# Nanobody substitutions against a Weissella pyridoxamine 5'-phosphate oxidase family protein

The target is a pyridoxamine 5'-phosphate oxidase family protein from Weissella, and the sequence used here may be one domain of it.

Target sequence: MANFNEYVAAAGQLLVMATAVDNQPSTRIMGFAQSTEAPNKWYLVTDPASAKVAELDANSKVAFNTMMGEGGRRISSNKGTLVRSEKTWADVKHYFEENKGFMAGHPTPEQEIILELTFPSALLASFVEAPEVINF

Starting nanobody (VHH) sequence: QVQLVESGGGLVQAGGSLRLSCAASGSIRIIYEAGWYRQAPGKQREVVATSTGNGSTYYADSVKGRFTISRDNDKNTVDLQMNNLKPEDTADYYCRALVWTRDGDAFFYWGQGTQVTVSS

The two are predicted to dock like this:
Amino acid sequence: MANFNEYVAAAGQLLVMATAVDNQPSTRIMGFAQSTEAPNKWYLVTDPASAKVAELDANSKVAFNTMMGEGGRRISSNKGTLVRSEKTWADVKHYFEENKGFMAGHPTPEQEIILELTFPSALLASFVEAPEVINF
Amino acid sequence: QVQLVESGGGLVQAGGSLRLSCAASGSIRIIYEAGWYRQAPGKQREVVATSTGNGSTYYADSVKGRFTISRDNDKNTVDLQMNNLKPEDTADYYCRALVWTRDGDAFFYWGQGTQVTVSS
Repeated sequence: MANFNEYVAAAGQLLVMATAVDNQPSTRIMGFAQSTEAPNKWYLVTDPASAKVAELDANSKVAFNTMMGEGGRRISSNKGTLVRSEKTWADVKHYFEENKGFMAGHPTPEQEIILELTFPSALLASFVEAPEVINF
Repeated sequence: QVQLVESGGGLVQAGGSLRLSCAASGSIRIIYEAGWYRQAPGKQREVVATSTGNGSTYYADSVKGRFTISRDNDKNTVDLQMNNLKPEDTADYYCRALVWTRDGDAFFYWGQGTQVTVSS
């Protein structure tokens, strides 16, 4: 658990998110923030009109890989679930508001929706140590 | 969709200067990160300069002090000012950017390149 949070800190706040509908995958890079509620519950923000939201309504199963940080550290999971949250921007903005890159990409986040990502396990990988699977 | 188009390449004498410009167009919110890369004939593509989302810049040792990367997010452009050019700077120059699109997602894009030739 302490090693997992070290990887979250090293990996930054961007990930490649993969969705799939009708056996057709799609990817994009999104910003994320780890919640204080659980280490494997992350918040993301998206335009409710975007194609990914309709895809997620049809299929909440996702895969992701964070961008690499120091030492090549990254987190991935093929077992993610990504769903609409009951939370609003006001509820989660404290996770994001100091991230200048995210805020520049989301100038009107109160008009967007919040997504919750959860995953029962994750792979920790890097260039500097052996890979590890974490179960939650 | 987003496109990146480079301009400003050409033939220049050693010691001269060029300014490359990379213009991003399409469904863009903002350029988050950007960089210039180059590829000389028979060589691998290499990083020349980058500008990250937090404002940090990186320059390859071979160009440090001579080249300057800059971004103008109001115009959606990324420029590379190249001074004191050397024959070794001869290459195709490519723009690469990580761009927040209108949907709030980010994607990497490459331009098609612009040729720089530095004659001795």

The site on the target includes strand residues Leu14, Arg28, Ile29 and Thr46, helical residues Lys52, Lys100, Gly101, Phe102, Ala104 and Gly105, and loop residues Asp47, Ser50, Met67, His106 and Glu112. Numbering runs sequentially along each chain and follows no antibody scheme.

All structures and outcomes here are computed predictions, not measurements, so real binding may differ. Each variant is made from, and compared with, the best design so far, called the parent sequence.

## 1. A106V

The binder is changed by A106V in CDR3, and the predicted result is impaired binding. Valine adds a branched hydrophobic side chain where alanine has only a methyl group. Neither the starting nanobody nor this variant can be placed reliably on the target, so no contact explains the difference. The starting design remains the parent sequence.

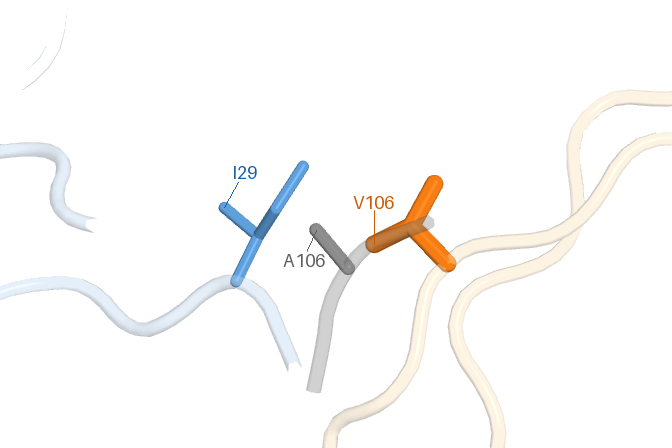
A106V is shown with target Ile29, with the old side chain in gray, the new one in orange and the target in blue. In every panel, a dashed line is a polar contact in that particular model; the text counts only contacts that most of the models share.

## 2. R29Q, I30M and D105R

Once R29Q, I30M and D105R are introduced, the binder is expected to bind more loosely. CDR1 loses a positive charge and trades a branched side chain for a flexible one, while position 105 in CDR3 turns from negative to positive. The binding geometry is uncertain both before and after, and the effects cannot be separated. None of the substitutions is kept.

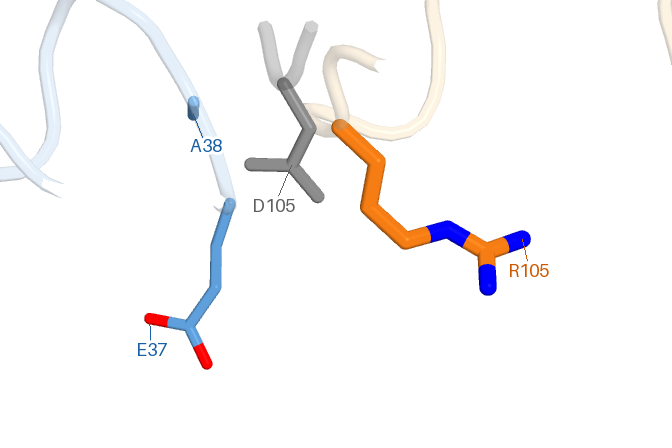
D105R is shown with target Glu37 and Ala38, with the old binder laid onto the new pose.

## 3. A106W

The binder bearing A106W is predicted to stick less well than the parent sequence. Tryptophan offers a large aromatic surface for burial, yet the nanobody still finds no well-defined position on the target. As with valine, extra hydrophobic bulk here does not help the starting sequence, and binder Ala106 stays.

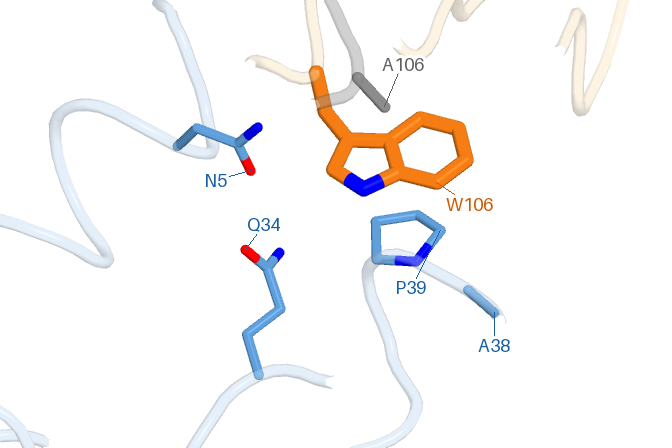
A106W is shown with target Asn5, Gln34, Ala38 and Pro39, with the old binder laid onto the new pose.

## 4. W100Y and D103F

CDR3 is changed by W100Y and D103F, and modelled binding weakens. One substitution shrinks an aromatic side chain, and the other replaces a carboxylate with a phenyl ring. With no trustworthy complex for either sequence, the cause remains open. The parent sequence is unchanged.

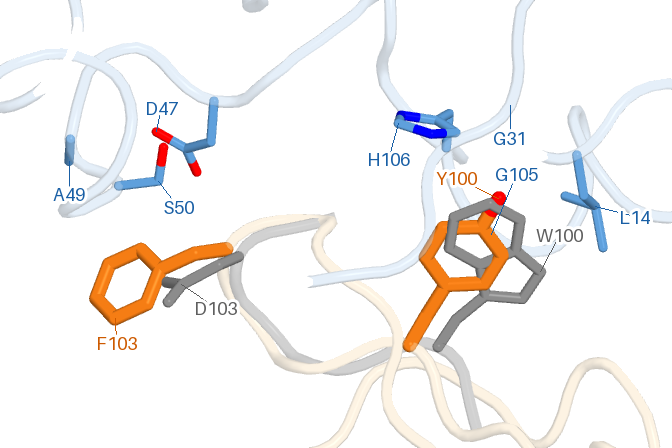
W100Y and D103F are shown with target residues including Leu14, Asp47, Ser50 and His106.

## 5. I30T

With I30T in CDR1, the binder is predicted to bind more tightly. The nanobody now takes a well-defined pose, in which its Thr30 rests against target Ala104. Threonine keeps the branching of isoleucine but is smaller and more polar, which may suit a partly exposed spot against the helix.

The pose also reveals other contacts. Binder Ala106 forms a backbone-to-backbone hydrogen bond with target Ile29, while its neighbours Asp105 and Phe107 lie against target Arg28. I30T is carried forward into the parent sequence.

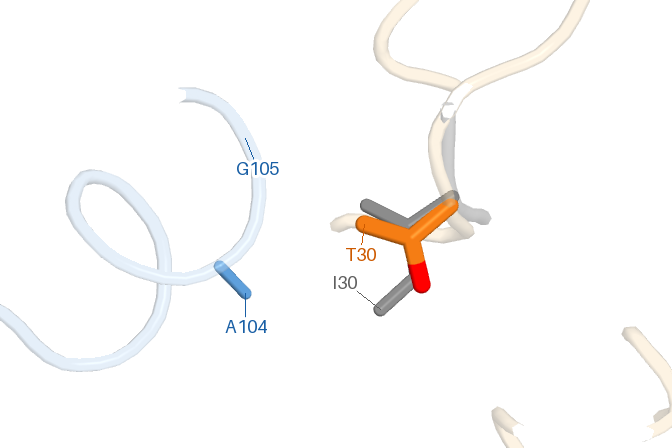
I30T is shown with target Ala104 and Gly105.

## 6. T30L and A106K

The variant bearing T30L and A106K is expected to hold the target less well than the parent sequence. In the parent, Thr30 touches target Ala104, and Ala106 both packs against target Ile29 and hydrogen-bonds to its backbone. The variant has no dependable pose. Leucine returns a larger hydrophobic group to position 30, and lysine puts a charge beside a nonpolar target side chain. Either could be responsible, and both are dropped.

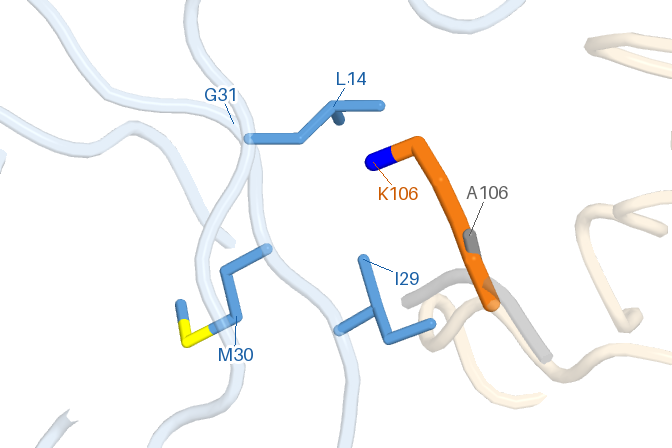
A106K is shown with target Leu14, Ile29, Met30 and Gly31.

## 7. D105N and F107M

The binder is changed by D105N and F107M, and what follows is a large predicted loss of binding. In the parent sequence, Asp105 forms a salt bridge with target Lys52, and both it and Phe107 pack against target Arg28. After the substitutions, the placement becomes uncertain. Asparagine keeps the shape of aspartate without the charge that complements this basic patch, and methionine lacks the flat ring that can lie along an arginine. Both losses plausibly matter, and the parent sequence stands.

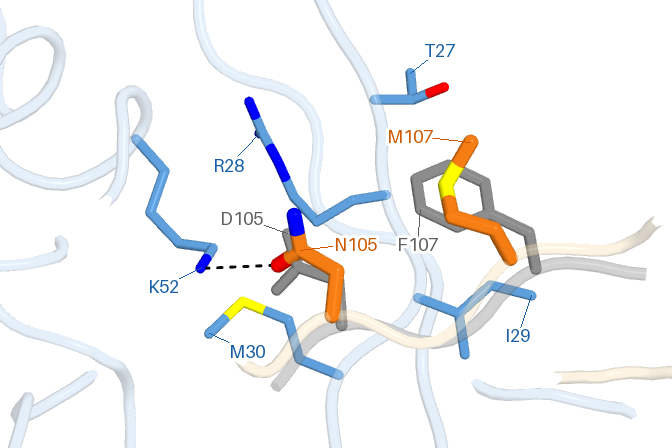
D105N and F107M are shown with target residues including Arg28, Ile29 and Lys52.

## 8. Y32F, D105E and A106G

Once Y32F, D105E and A106G are made, the binder is computed to bind far more loosely. The parent sequence sets Tyr32 against target Leu14 and Gly101, Asp105 against target Arg28 and Lys52, and Ala106 against target Ile29. None of these contacts can be assigned in the variant, whose pose is unreliable.

Each substitution looks mild: a hydroxyl is removed, an acid is lengthened, and a methyl group is lost, freeing the backbone. The result suggests that exact geometry matters at one or more of these positions. All are discarded.

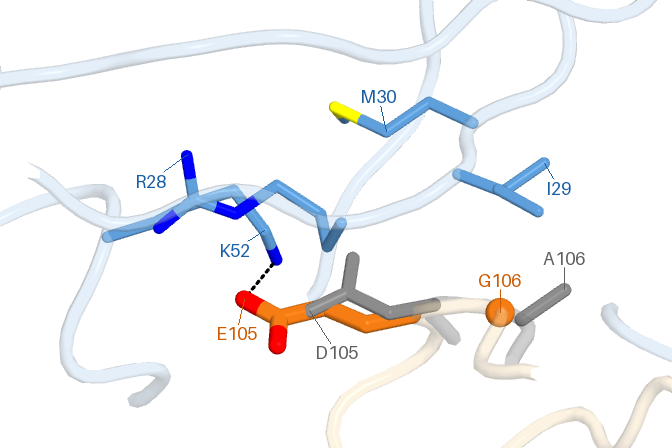
D105E and A106G are shown with target Arg28, Ile29, Met30 and Lys52.

## 9. G53Y and G104M

The binder bearing G53Y and G104M is predicted to stick far less well than the parent sequence. In the parent, Gly53 of CDR2 makes a backbone-to-backbone hydrogen bond with target Gly101, and Gly104 of CDR3 grazes target His106. The variant no longer settles on the target. Glycine allows a close approach between chains, so a large side chain at either position may crowd the interface. Neither substitution is retained.

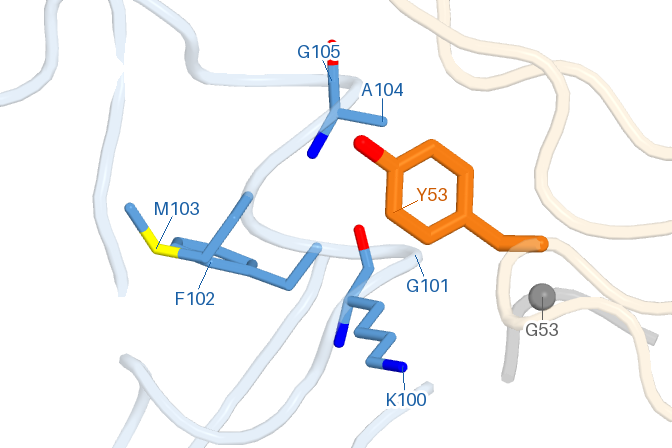
G53Y is shown with target Lys100 through Gly105, with the variant laid onto the earlier design's pose.

## 10. G53W and G104L

The same positions are changed by G53W and G104L, and modelled binding is severely impaired. The parent's hydrogen bond to target Gly101 and light contact with target His106 again give way to an undefined pose. A similar result from a different bulky pair supports the idea of limited room, although it does not show which position is the sensitive one. The parent sequence keeps both glycines.

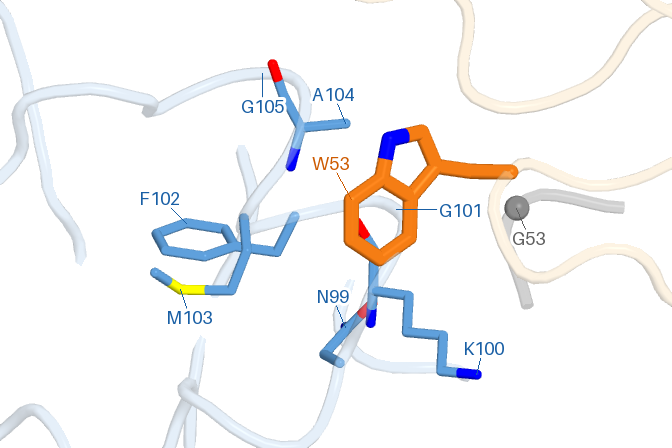
G53W is shown with target Asn99 through Gly105, with the variant laid onto the earlier design's pose.

## 11. D103G and A106K

With D103G and A106K in place, the binder is expected to bind much more weakly. In the parent sequence, Asp103 lies against target Ser50 and close to the like charge of target Asp47, while Ala106 sits on target Ile29. Removing the acid could ease repulsion, but the variant cannot be positioned with confidence. Lysine at 106 is shared with variant 6 and may be a poor partner for isoleucine, though glycine could also loosen the loop. Both substitutions are set aside.

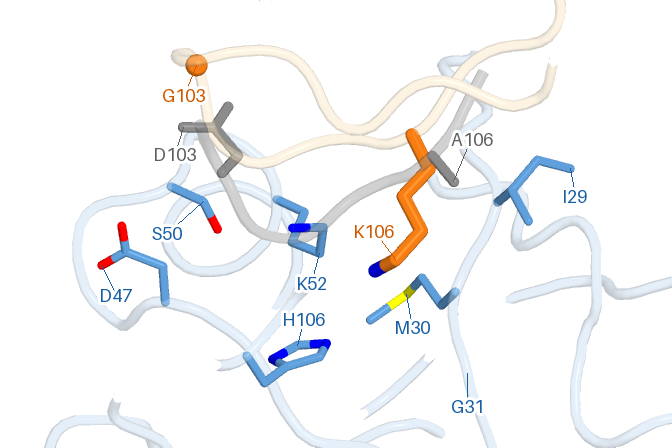
A106K and D103G are shown with target residues including Ile29, Asp47, Ser50 and Lys52.

## 12. N54D and G104A

The variant bearing N54D and G104A is predicted to hold the target better than the parent sequence. Binder Asn54 has no consistent partner, whereas Asp54 just reaches target Lys100, where its negative charge may be favorable. At binder position 104, glycine's marginal contact with target His106 gives way to alanine packing against target Thr46. Binder Asp103 also gains a backbone hydrogen bond to target Lys52.

A methyl group may fill a space too small for methionine or leucine, but its contribution is not isolated. Both substitutions join the parent sequence.

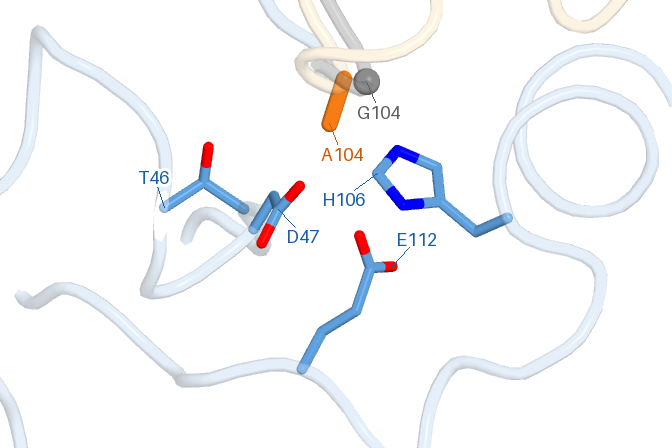
G104A is shown with target Thr46, Asp47, His106 and Glu112.

## 13. R102P and A106L

The binder is changed by R102P and A106L, and the computed result is enhanced binding. Binder Pro102 only brushes target Asp47, as the arginine does. Leu106 keeps alanine's backbone hydrogen bond and packing with target Ile29. The new contacts appear elsewhere, as binder Trp100 now lies against target Phe102 and His106.

Proline may restrain the loop, and leucine may offer target Ile29 more nonpolar surface. The unfavorable valine and tryptophan variants at 106 lack Thr30 and a defined pose, so they are not a direct comparison. Both substitutions are carried forward.

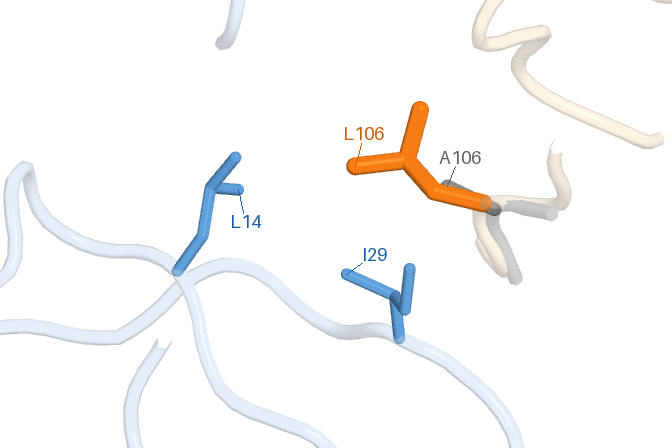
A106L is shown with target Leu14 and Ile29.

## 14. G53S, T101R and P102A

Once G53S, T101R and P102A are introduced, the binder is predicted to bind more tightly. Binder Ser53 gives up glycine's backbone hydrogen bond with target Gly101 and only skims that residue and target Lys100, so the bond appears dispensable. Binder position 101 has no lasting contact as threonine or arginine, and Ala102 stays in slight contact with target Asp47.

Binder Asp103 no longer packs against target Ser50 or sits close to target Asp47. Relief of that repulsion, with the aspartate itself retained, may explain the gain, but no single substitution can be credited. All three enter the parent sequence.

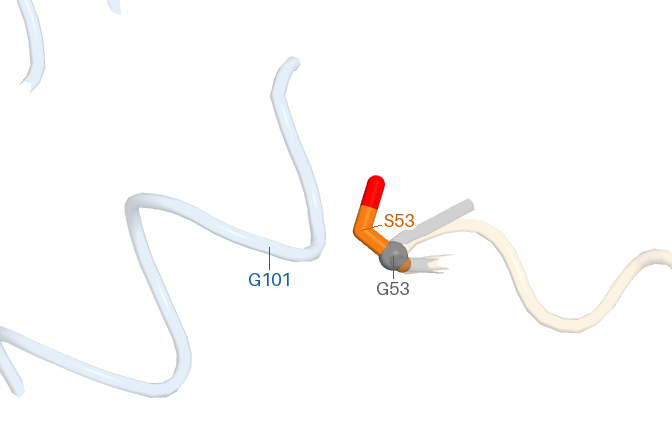
G53S is shown with target Gly101.

## 15. Y32K and D103Y

The binder bearing Y32K and D103Y is expected to stick far less well than the parent sequence. In the parent, Tyr32 covers target Leu14 and Gly101, and Asp103 makes its backbone hydrogen bond to target Lys52. The variant has no reliable placement. Lysine is probably a poor replacement for a ring on a nonpolar surface, and tyrosine may be too bulky for this part of CDR3. Neither is kept.

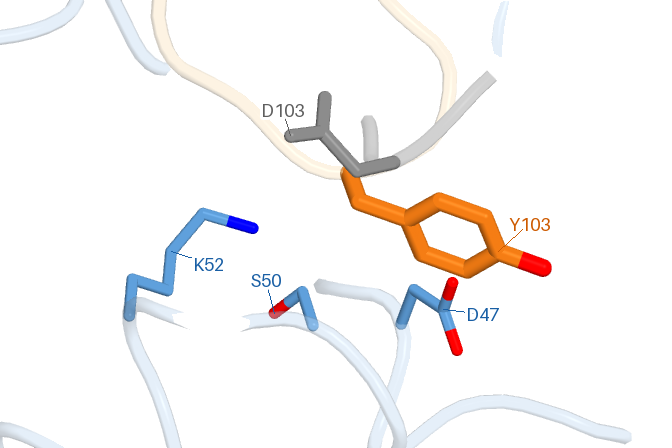
D103Y is shown with target Asp47, Ser50 and Lys52, with the variant laid onto the earlier design's pose.

## What the target wants from a binder

Variant 14 is the best design overall, with a confidently modelled interface and far better predicted binding than the start. Its net substitutions are I30T, G53S, N54D, T101R, R102A, G104A and A106L.

Final sequence: QVQLVESGGGLVQAGGSLRLSCAASGSIRTIYEAGWYRQAPGKQREVVATSTSDGSTYYADSVKGRFTISRDNDKNTVDLQMNNLKPEDTADYYCRALVWRADADLFFYWGQGTQVTVSS

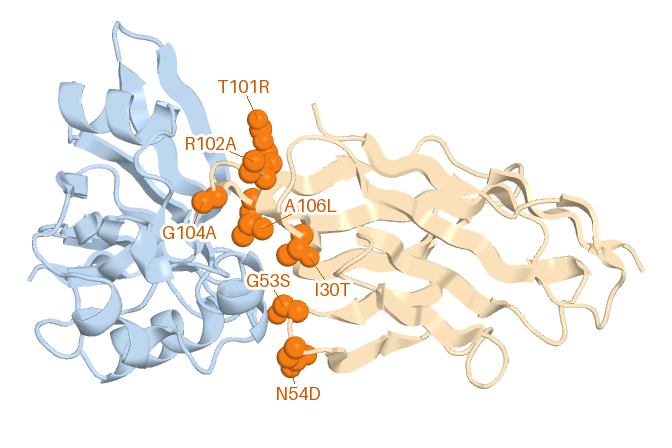
The whole final complex is shown with the target in pale blue, the binder in pale orange and the side chains that differ from the start as orange spheres.

The predictions favor an interface carried mainly by CDR3, lying along the target strand that holds Arg28 and Ile29. They favor a short acid at binder position 105 for target Lys52 and Arg28, and a nonpolar residue such as leucine at 106, backbone-paired with target Ile29. Aromatic rings follow, with binder Phe107 on target Arg28 and binder Phe108 on target Ile29 and Met67. Earlier in the loop, binder Asp103 hydrogen-bonds to target Lys52, and the binder's small Ala104 fits against target Thr46.

On the helical side, binder Trp100 hydrogen-bonds to the backbone of target Gly101 and packs against target Phe102, Gly105 and His106. In CDR1, Tyr32 covers target Leu14 and Gly101, while Arg29 forms a salt bridge with target Glu112 and a hydrogen bond to the backbone of target Gly105. Threonine at binder position 30, against target Ala104, is the only substitution with a predicted benefit shown on its own.

The predictions disfavor variants with bulky residues at both 53 and 104, lysine at 32 or 106, or replacements for binder Asp103 or Asp105. These warnings all come from combined substitutions, so they are firmer for the combinations than for any single position.